Tuning a minibinder against a phosphopantetheine-binding protein

The target is a phosphopantetheine-binding protein from Streptosporangiaceae.

Target sequence, possibly one domain of the protein: MENVRQQALSRIFADVLGVARVGADDNFFDLGGNSIMAMTIVNRVRDELDGKVTARLFYRWPTIAGLDQNVDFGAAPGDLTARYAE

Starting binder sequence: PDEVVEAIDALSPRDRRWVGREFKVFLDDLGEDVEAFVERYGEYLSEAVRRLMRRLVRLSEEYDGSPEPSDEALDAFQALYELLMEAVRRAQ

Predicted structure:
């Protein structure tokens, strides 16, 4: 888990999948994710992280590292620390 | 409103069956069958969408485990999901 954005994504993935942690290179669908869980993640990333993610992008890049590298999150990940330092 | 219906109707038969399967998963996650969903949330949905939901359940029974959905199927399912969740939100 390399940065604050990846930490936030990891929390979102873990919460939706019902697991303790998700590594940056773990494929969401290999961990048992389905399309409804994928939509939940898409909506949470849009709402909580301002990520410009769609179902197309999520299916193309179904890992935390992939999303971090390929989705437009706007400006700075620093604003996420307080929301996800739980 | 009916743009979601048009988008799904424009999909290939294989992609429509995939959407049907995913709609069934949506209902199962809510603990609803389609008629319960329509009764609870249908007033926030057009008649065309309500008919579509019934067709999607029938299509889910024909799903054969096809390969990954096309990009068009993903877009259409995302639009449907958002429409249905808005209806759920409005009912609260």
């Amino acid at each position: 888990m390399e940065n604050v954005r990846q930490q936030a994504l990891s929390r979102i993935f873990a919460d939706v999948l019902g697991v303790a942690r998700v590594g940056a290179d773990d494929n969401f669908f290999d961990l048992g994710g389905n399309s409804i869980m994928a939509m939940t993640i898409v909506n949470r990333v849009r709402d909580e992280l301002d990520g410009k993610v769609t179902a197309r992008l999520f299916y193309r890049w179904p890992t935390i590292a992939g999303l971090d590298q390929n989705v437009d999150f706007g400006a700075a990940p620093g604003d996420l620390t307080a929301r996800y330092a739980e | 409103p009916d743009e979601v219906v048009e988008a799904i109707d424009a999909l290939s038969p294989r992609d429509r069956r995939w959407v049907g399967r995913e709609f069934k998963v949506f209902l199962d996650d809510l603990g609803e069958d389609v008629e319960a969903f329509v009764e609870r949330y249908g007033e926030y949905l057009s008649e065309a969408v309500r008919r579509l939901m019934r067709r999607l359940v029938r299509l889910s029974e024909e799903y054969d485990g096809s390969p990954e959905p096309s990009d068009e199927a993903l877009d259409a399912f995302q639009a449907l999901y958002e429409l249905l969740m808005e209806a759920v939100r409005r009912a609260q």

Every structure and binding outcome here comes from prediction, and nothing has been measured.

Q: What does the swap E22Q, in the binder's second helix, do to the starting design?

A: It comes out ahead in the prediction. Both glutamate and glutamine rest against the target's S35 and hydrogen-bond to it, so the contacts alone do not explain the gain. The site may prefer a neutral amide to a charged group of similar size. This variant becomes the parent, the best design so far, on which the next step builds.

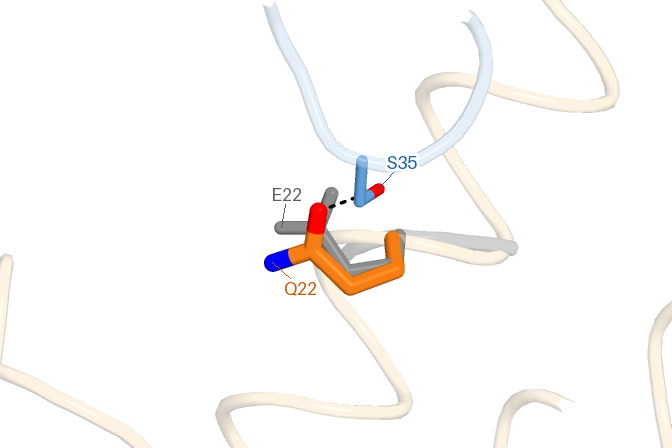
E22Q beside the target's S35, with the old side chain in gray, the new one in orange and the target residue in blue. Throughout, dashed lines are the polar contacts of just the one model drawn; the text follows the consensus of the predictions, so the two can differ.

Q: How does the parent respond to F77S, in its fifth helix?

A: The calculation strongly disfavors it. In the parent, F77 lies against the target's S35, I36 and M39, whereas the serine variant cannot be placed reliably on the target. A small polar side chain probably cannot replace the ring's cover over the hydrophobic I36 and M39. F77 stays.

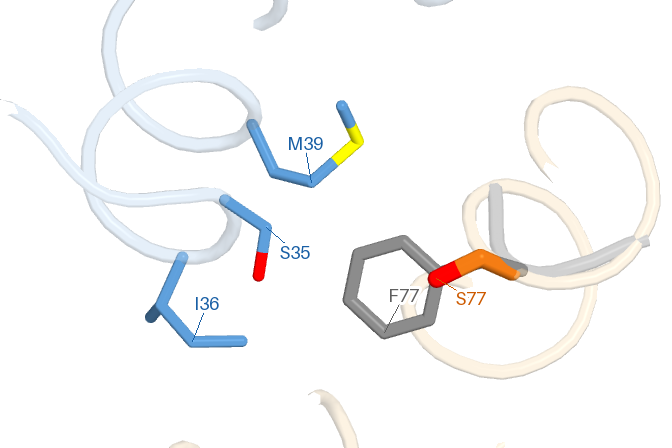
F77S, with the variant laid onto the parent's pose near the target's S35, I36 and M39.

Q: F26Y adds a hydroxyl to a ring in the binder's second helix. What follows?

A: The prediction is about level with the parent. Either ring touches the target's I36, which may be why the hydroxyl is tolerated. The binder's Y81 loses its own contact with I36, at no evident net cost. The swap is not kept.

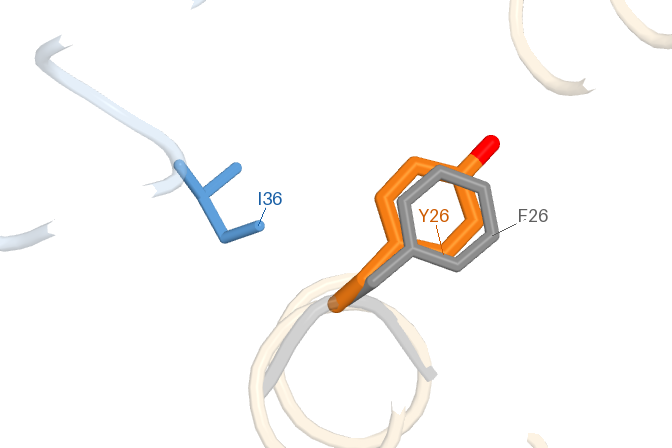
F26Y next to the target's I36.

Q: What happens with P69F, in a loop of the binder?

A: The variant falls far behind in the prediction. Proline has no lasting contact with the target, while phenylalanine reaches the target's Y59, so the contacts do not account for the loss. Proline restricts the backbone and may help position the nearby fifth helix, a role that an added contact would not replace. The parent keeps P69.

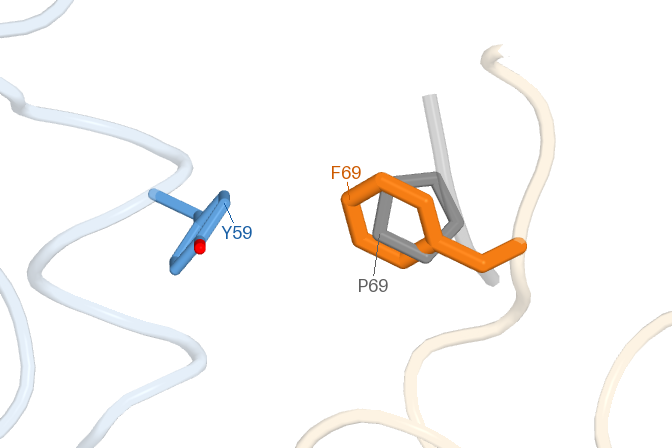
P69F and the target's Y59.

Q: D71E lengthens an acidic side chain in the binder's fifth helix. How does it fare?

A: It is disfavored by the calculation. The parent's aspartate lies against the target's R56, and glutamate keeps that contact while adding a salt bridge. The contacts therefore leave the result unexplained, though an exposed ion pair may repay too little of the cost of ordering a longer side chain. D71 is retained.

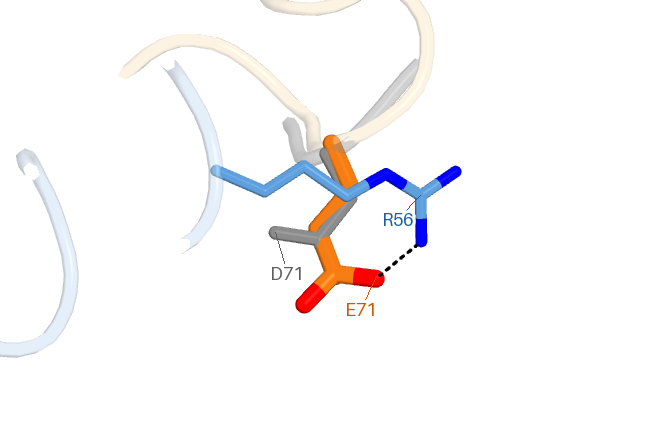
D71E alongside the target's R56.

Q: Where does V25L, in the binder's second helix, leave the design?

A: Ahead of the parent in the prediction. Valine sits against the target's I36, while leucine only grazes the target's N34, S35 and I36, so tighter packing is not an evident cause. Leucine generally suits a helix better than the beta-branched valine and may steady this part of the binder. V25L joins E22Q in the parent.

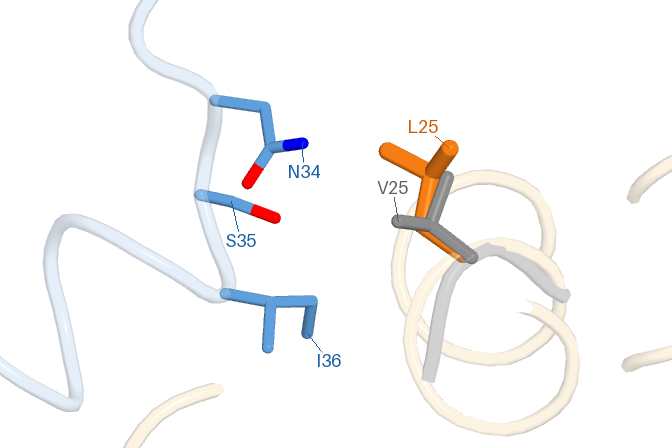
V25L near the target's N34, S35 and I36.

Q: E62Q removes a charge from the binder's fourth helix. What is the effect?

A: The calculation has no real preference. Neither side chain holds a contact with the target, which probably explains why the same substitution that helps at binder position 22 does little here. The parent is unchanged.

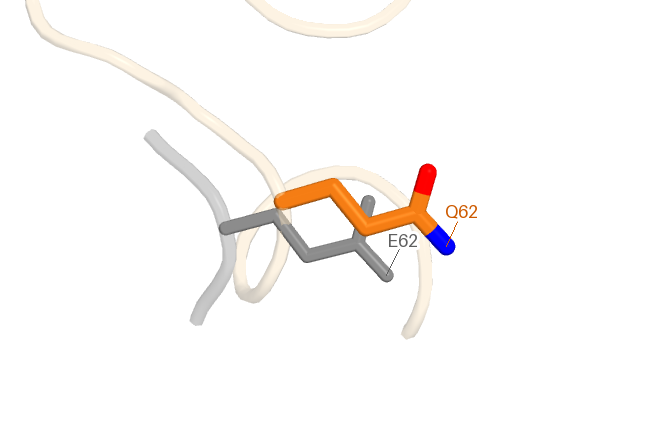
E62Q, with no target residue close enough to draw.

Q: What comes of M85Q, in the binder's fifth helix?

A: The variant roughly ties with the parent in the prediction. Although this helix carries much of the interface, neither methionine nor the more polar glutamine engages the target consistently from this position. M85 stays.

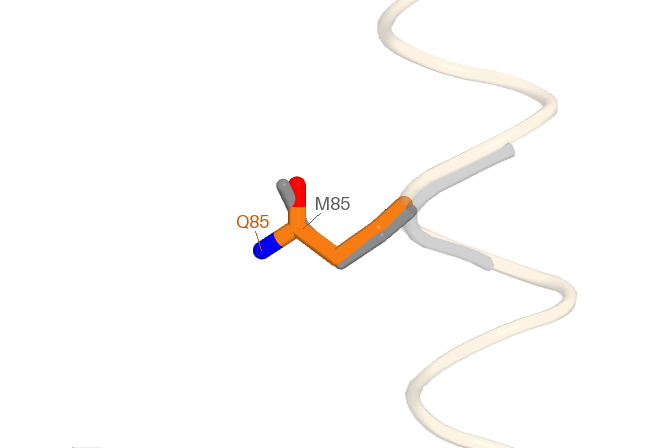
M85Q, with no target residue within drawing range.

Q: This step combines E72A/Q78E, both in the binder's fifth helix. How does the pair do?

A: The pair is favored by the calculation. Position 72 has no persistent target contact before or after. Q78 touches the target's M39 and A55 and hydrogen-bonds to the backbone of A55. E78 preserves these contacts, also meets the target's T54, and forms a salt bridge with the target's R46. Nearby, the binder's E82 gains a hydrogen bond to the target's N43.

A carboxylate facing the positive R46 is a plausible source of the gain, but alanine could also help by stabilizing the helix, and neither swap is tested alone. Both pass into the parent.

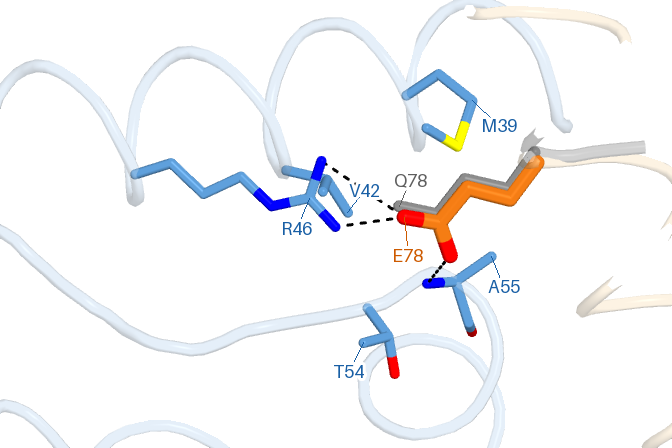
Q78E among the target's M39, V42, R46, T54 and A55.

Q: What does R14E/L30M, in the binder's second helix, change?

A: Very little in the prediction. One swap reverses a charge and the other exchanges hydrophobic side chains, but neither position is in regular contact with the target in either form. Both seem peripheral to recognition, and neither swap is carried forward.

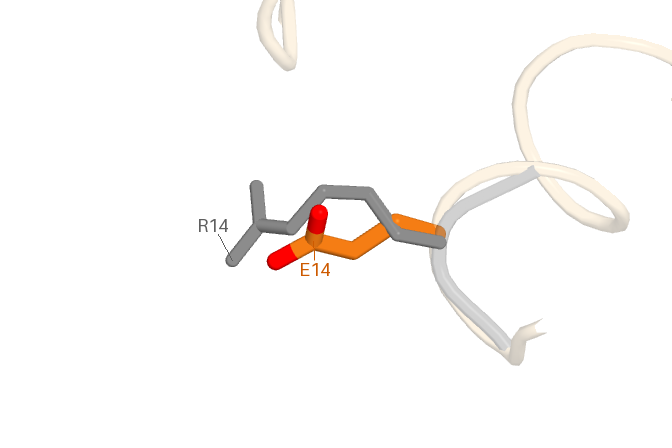
R14E, with no target residue near enough to show.

Q: How does the calculation treat D71F/E78N, in the binder's fifth helix?

A: It disfavors the pair heavily. In the parent, D71 touches the target's R56, while E78 meets the target's M39, T54 and A55 and pairs with R46. The variant has no dependable bound arrangement. Removing acids that face arginines plausibly spoils the charge match, and asparagine also has less reach than glutamate, but the loss cannot be assigned to either swap. Both are discarded.

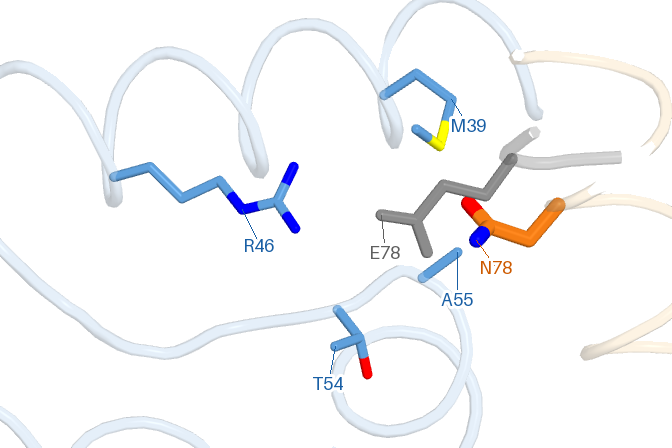
E78N with the target's M39, R46, T54 and A55.

Q: Q22H puts a ring into the binder's second helix. What is the result?

A: The design comes out far behind in the prediction. Histidine still touches the target's S35 but lacks glutamine's hydrogen bond to it. The binder's F77 also loses the target's M39, and the binder's E82 loses its hydrogen bond to the target's N43. The rigid ring may be unable to place a polar atom where glutamine and glutamate can, shifting the wider interface. Q22 remains.

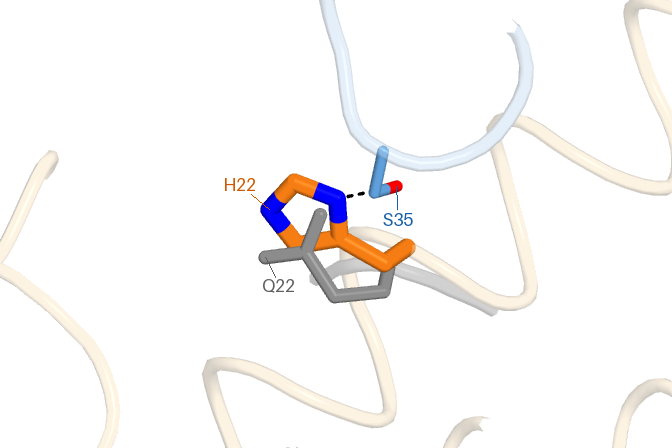
Q22H beside the target's S35.

Q: And K24V, in the same helix of the binder?

A: It is neither favored nor disfavored to any clear degree. Lysine makes no sustained contact with the target, nor does valine, so the positive charge seems dispensable here. The parent stays as it is.

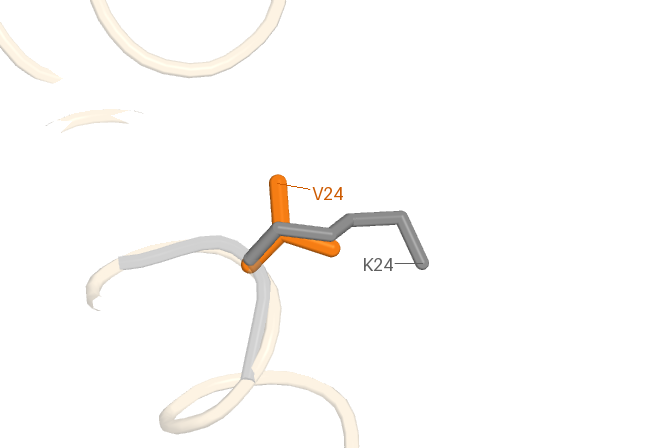
K24V, with no target residue close enough to appear.

Q: L74V shortens a hydrophobic side chain in the binder's fifth helix. How does it compare?

A: The calculation disfavors it by a wide margin. Leucine lies against the target's R56 and Y59. Valine keeps Y59 but meets the target's A55 in place of R56, and the binder's F77 loses contact with the target's I36. Leucine's reach may be needed to seat the helix, and valine's poorer fit to a helical backbone could add to the cost. L74 is kept.

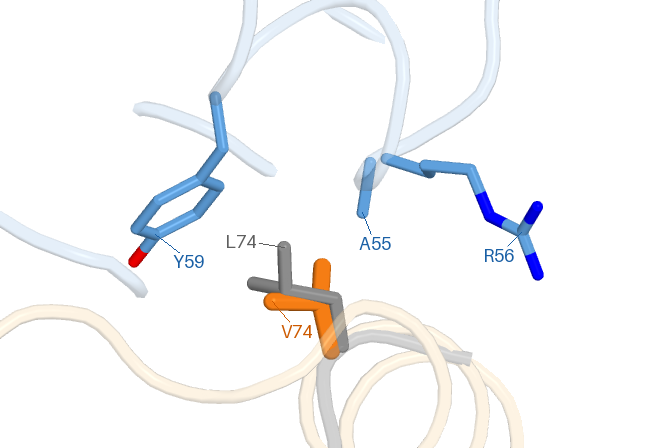
L74V near the target's A55, R56 and Y59.

Q: What does D29S do in the binder's second helix?

A: It leaves the prediction about where it was. Aspartate rests against the target's I36, and serine only brushes it. An acid is not a natural partner for a hydrophobic side chain, so this contact may contribute little to begin with. The swap is not adopted.

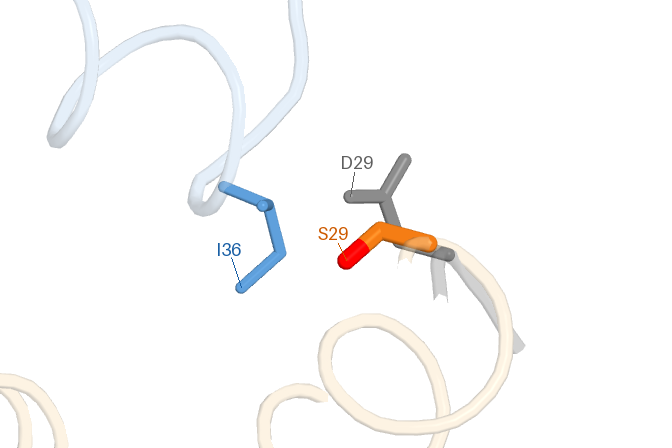
D29S next to the target's I36.

Q: How does Q22L/F26H, also in the binder's second helix, turn out?

A: Far behind the parent in the prediction. The parent's Q22 hydrogen-bonds to the target's S35, and its F26 covers the target's I36, but the variant finds no trustworthy placement. Leucine's side chain cannot hydrogen-bond, and histidine is more polar than phenylalanine, so each may mismatch its partner. This step does not separate their effects, and neither swap is kept.

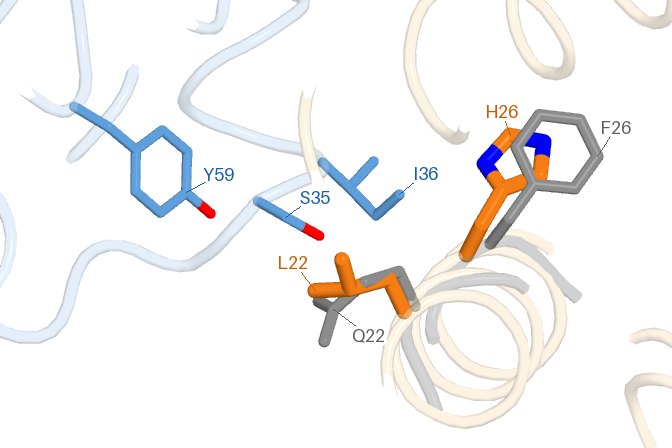
Q22L/F26H, with the variant laid onto the parent's pose near the target's S35, I36 and Y59.

Q: What about V38I/E86D, in the binder's third and fifth helices respectively?

A: The calculation puts it on a par with the parent. Both swaps conserve chemical character, and neither position has a stable target contact before or after, which fits the lack of change. The parent stands.

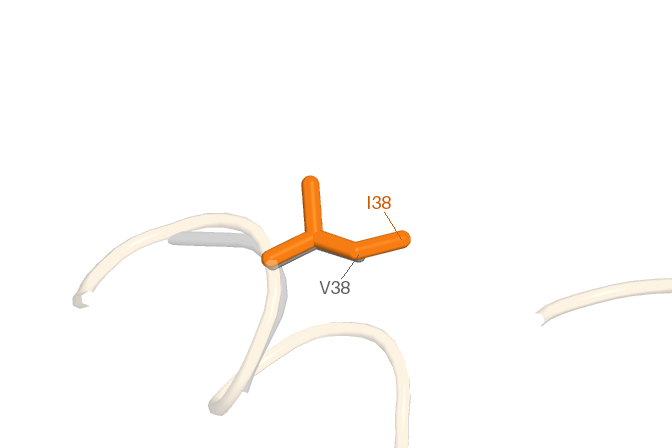
V38I, with no target residue near enough to draw.

The best design overall carries E22Q/V25L/E72A/Q78E. It comes out far ahead of the start in the prediction, and its interface is modelled with confidence.

Final binder sequence: PDEVVEAIDALSPRDRRWVGRQFKLFLDDLGEDVEAFVERYGEYLSEAVRRLMRRLVRLSEEYDGSPEPSDAALDAFEALYELLMEAVRRAQ

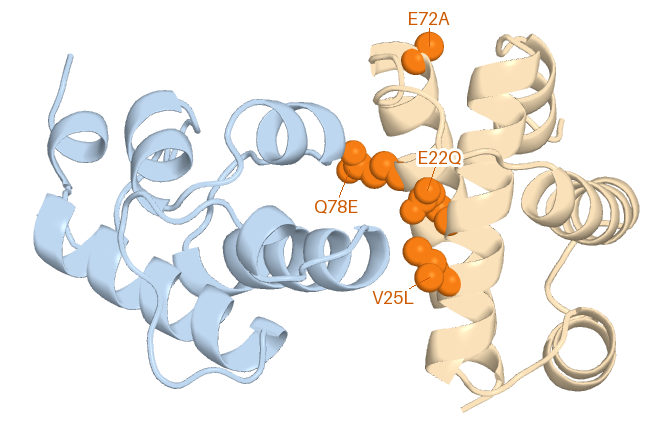
The whole final complex, with the target in pale blue, the binder in pale orange and the side chains that differ from the start as orange spheres.

Against this target, the predictions favor hydrophobic cover from the binder's second and fifth helices. The binder's aromatic F77 and Y81 lie over the target's I36 and M39, and binder position 26 meets I36 about equally well with phenylalanine or tyrosine. The binder's W18, never varied, and L74 meet the target's Y59. Leucine is preferred to valine at both 74 and 25, although at 25 it makes only light contact.

Around that patch, the predictions favor matched polar partners. Of the residues tried at binder position 22, glutamine does best, offering a neutral hydrogen bond to the target's S35. Acids face the target's arginines in the favored design: the binder's E78 and E82 pair with R46, while D75 pairs with R56 and D71 rests against it, with aspartate preferred to glutamate at 71.

The changes to avoid in the binder, by these calculations, are a small polar residue at 77, valine at 74, histidine at 22, phenylalanine in place of the loop proline at 69, and the combinations Q22L/F26H and D71F/E78N. Swaps on helical positions away from the target mostly make little difference. An added contact is not enough by itself: the predictions favor side chains that appear to suit both the target's surface and the binder's own backbone.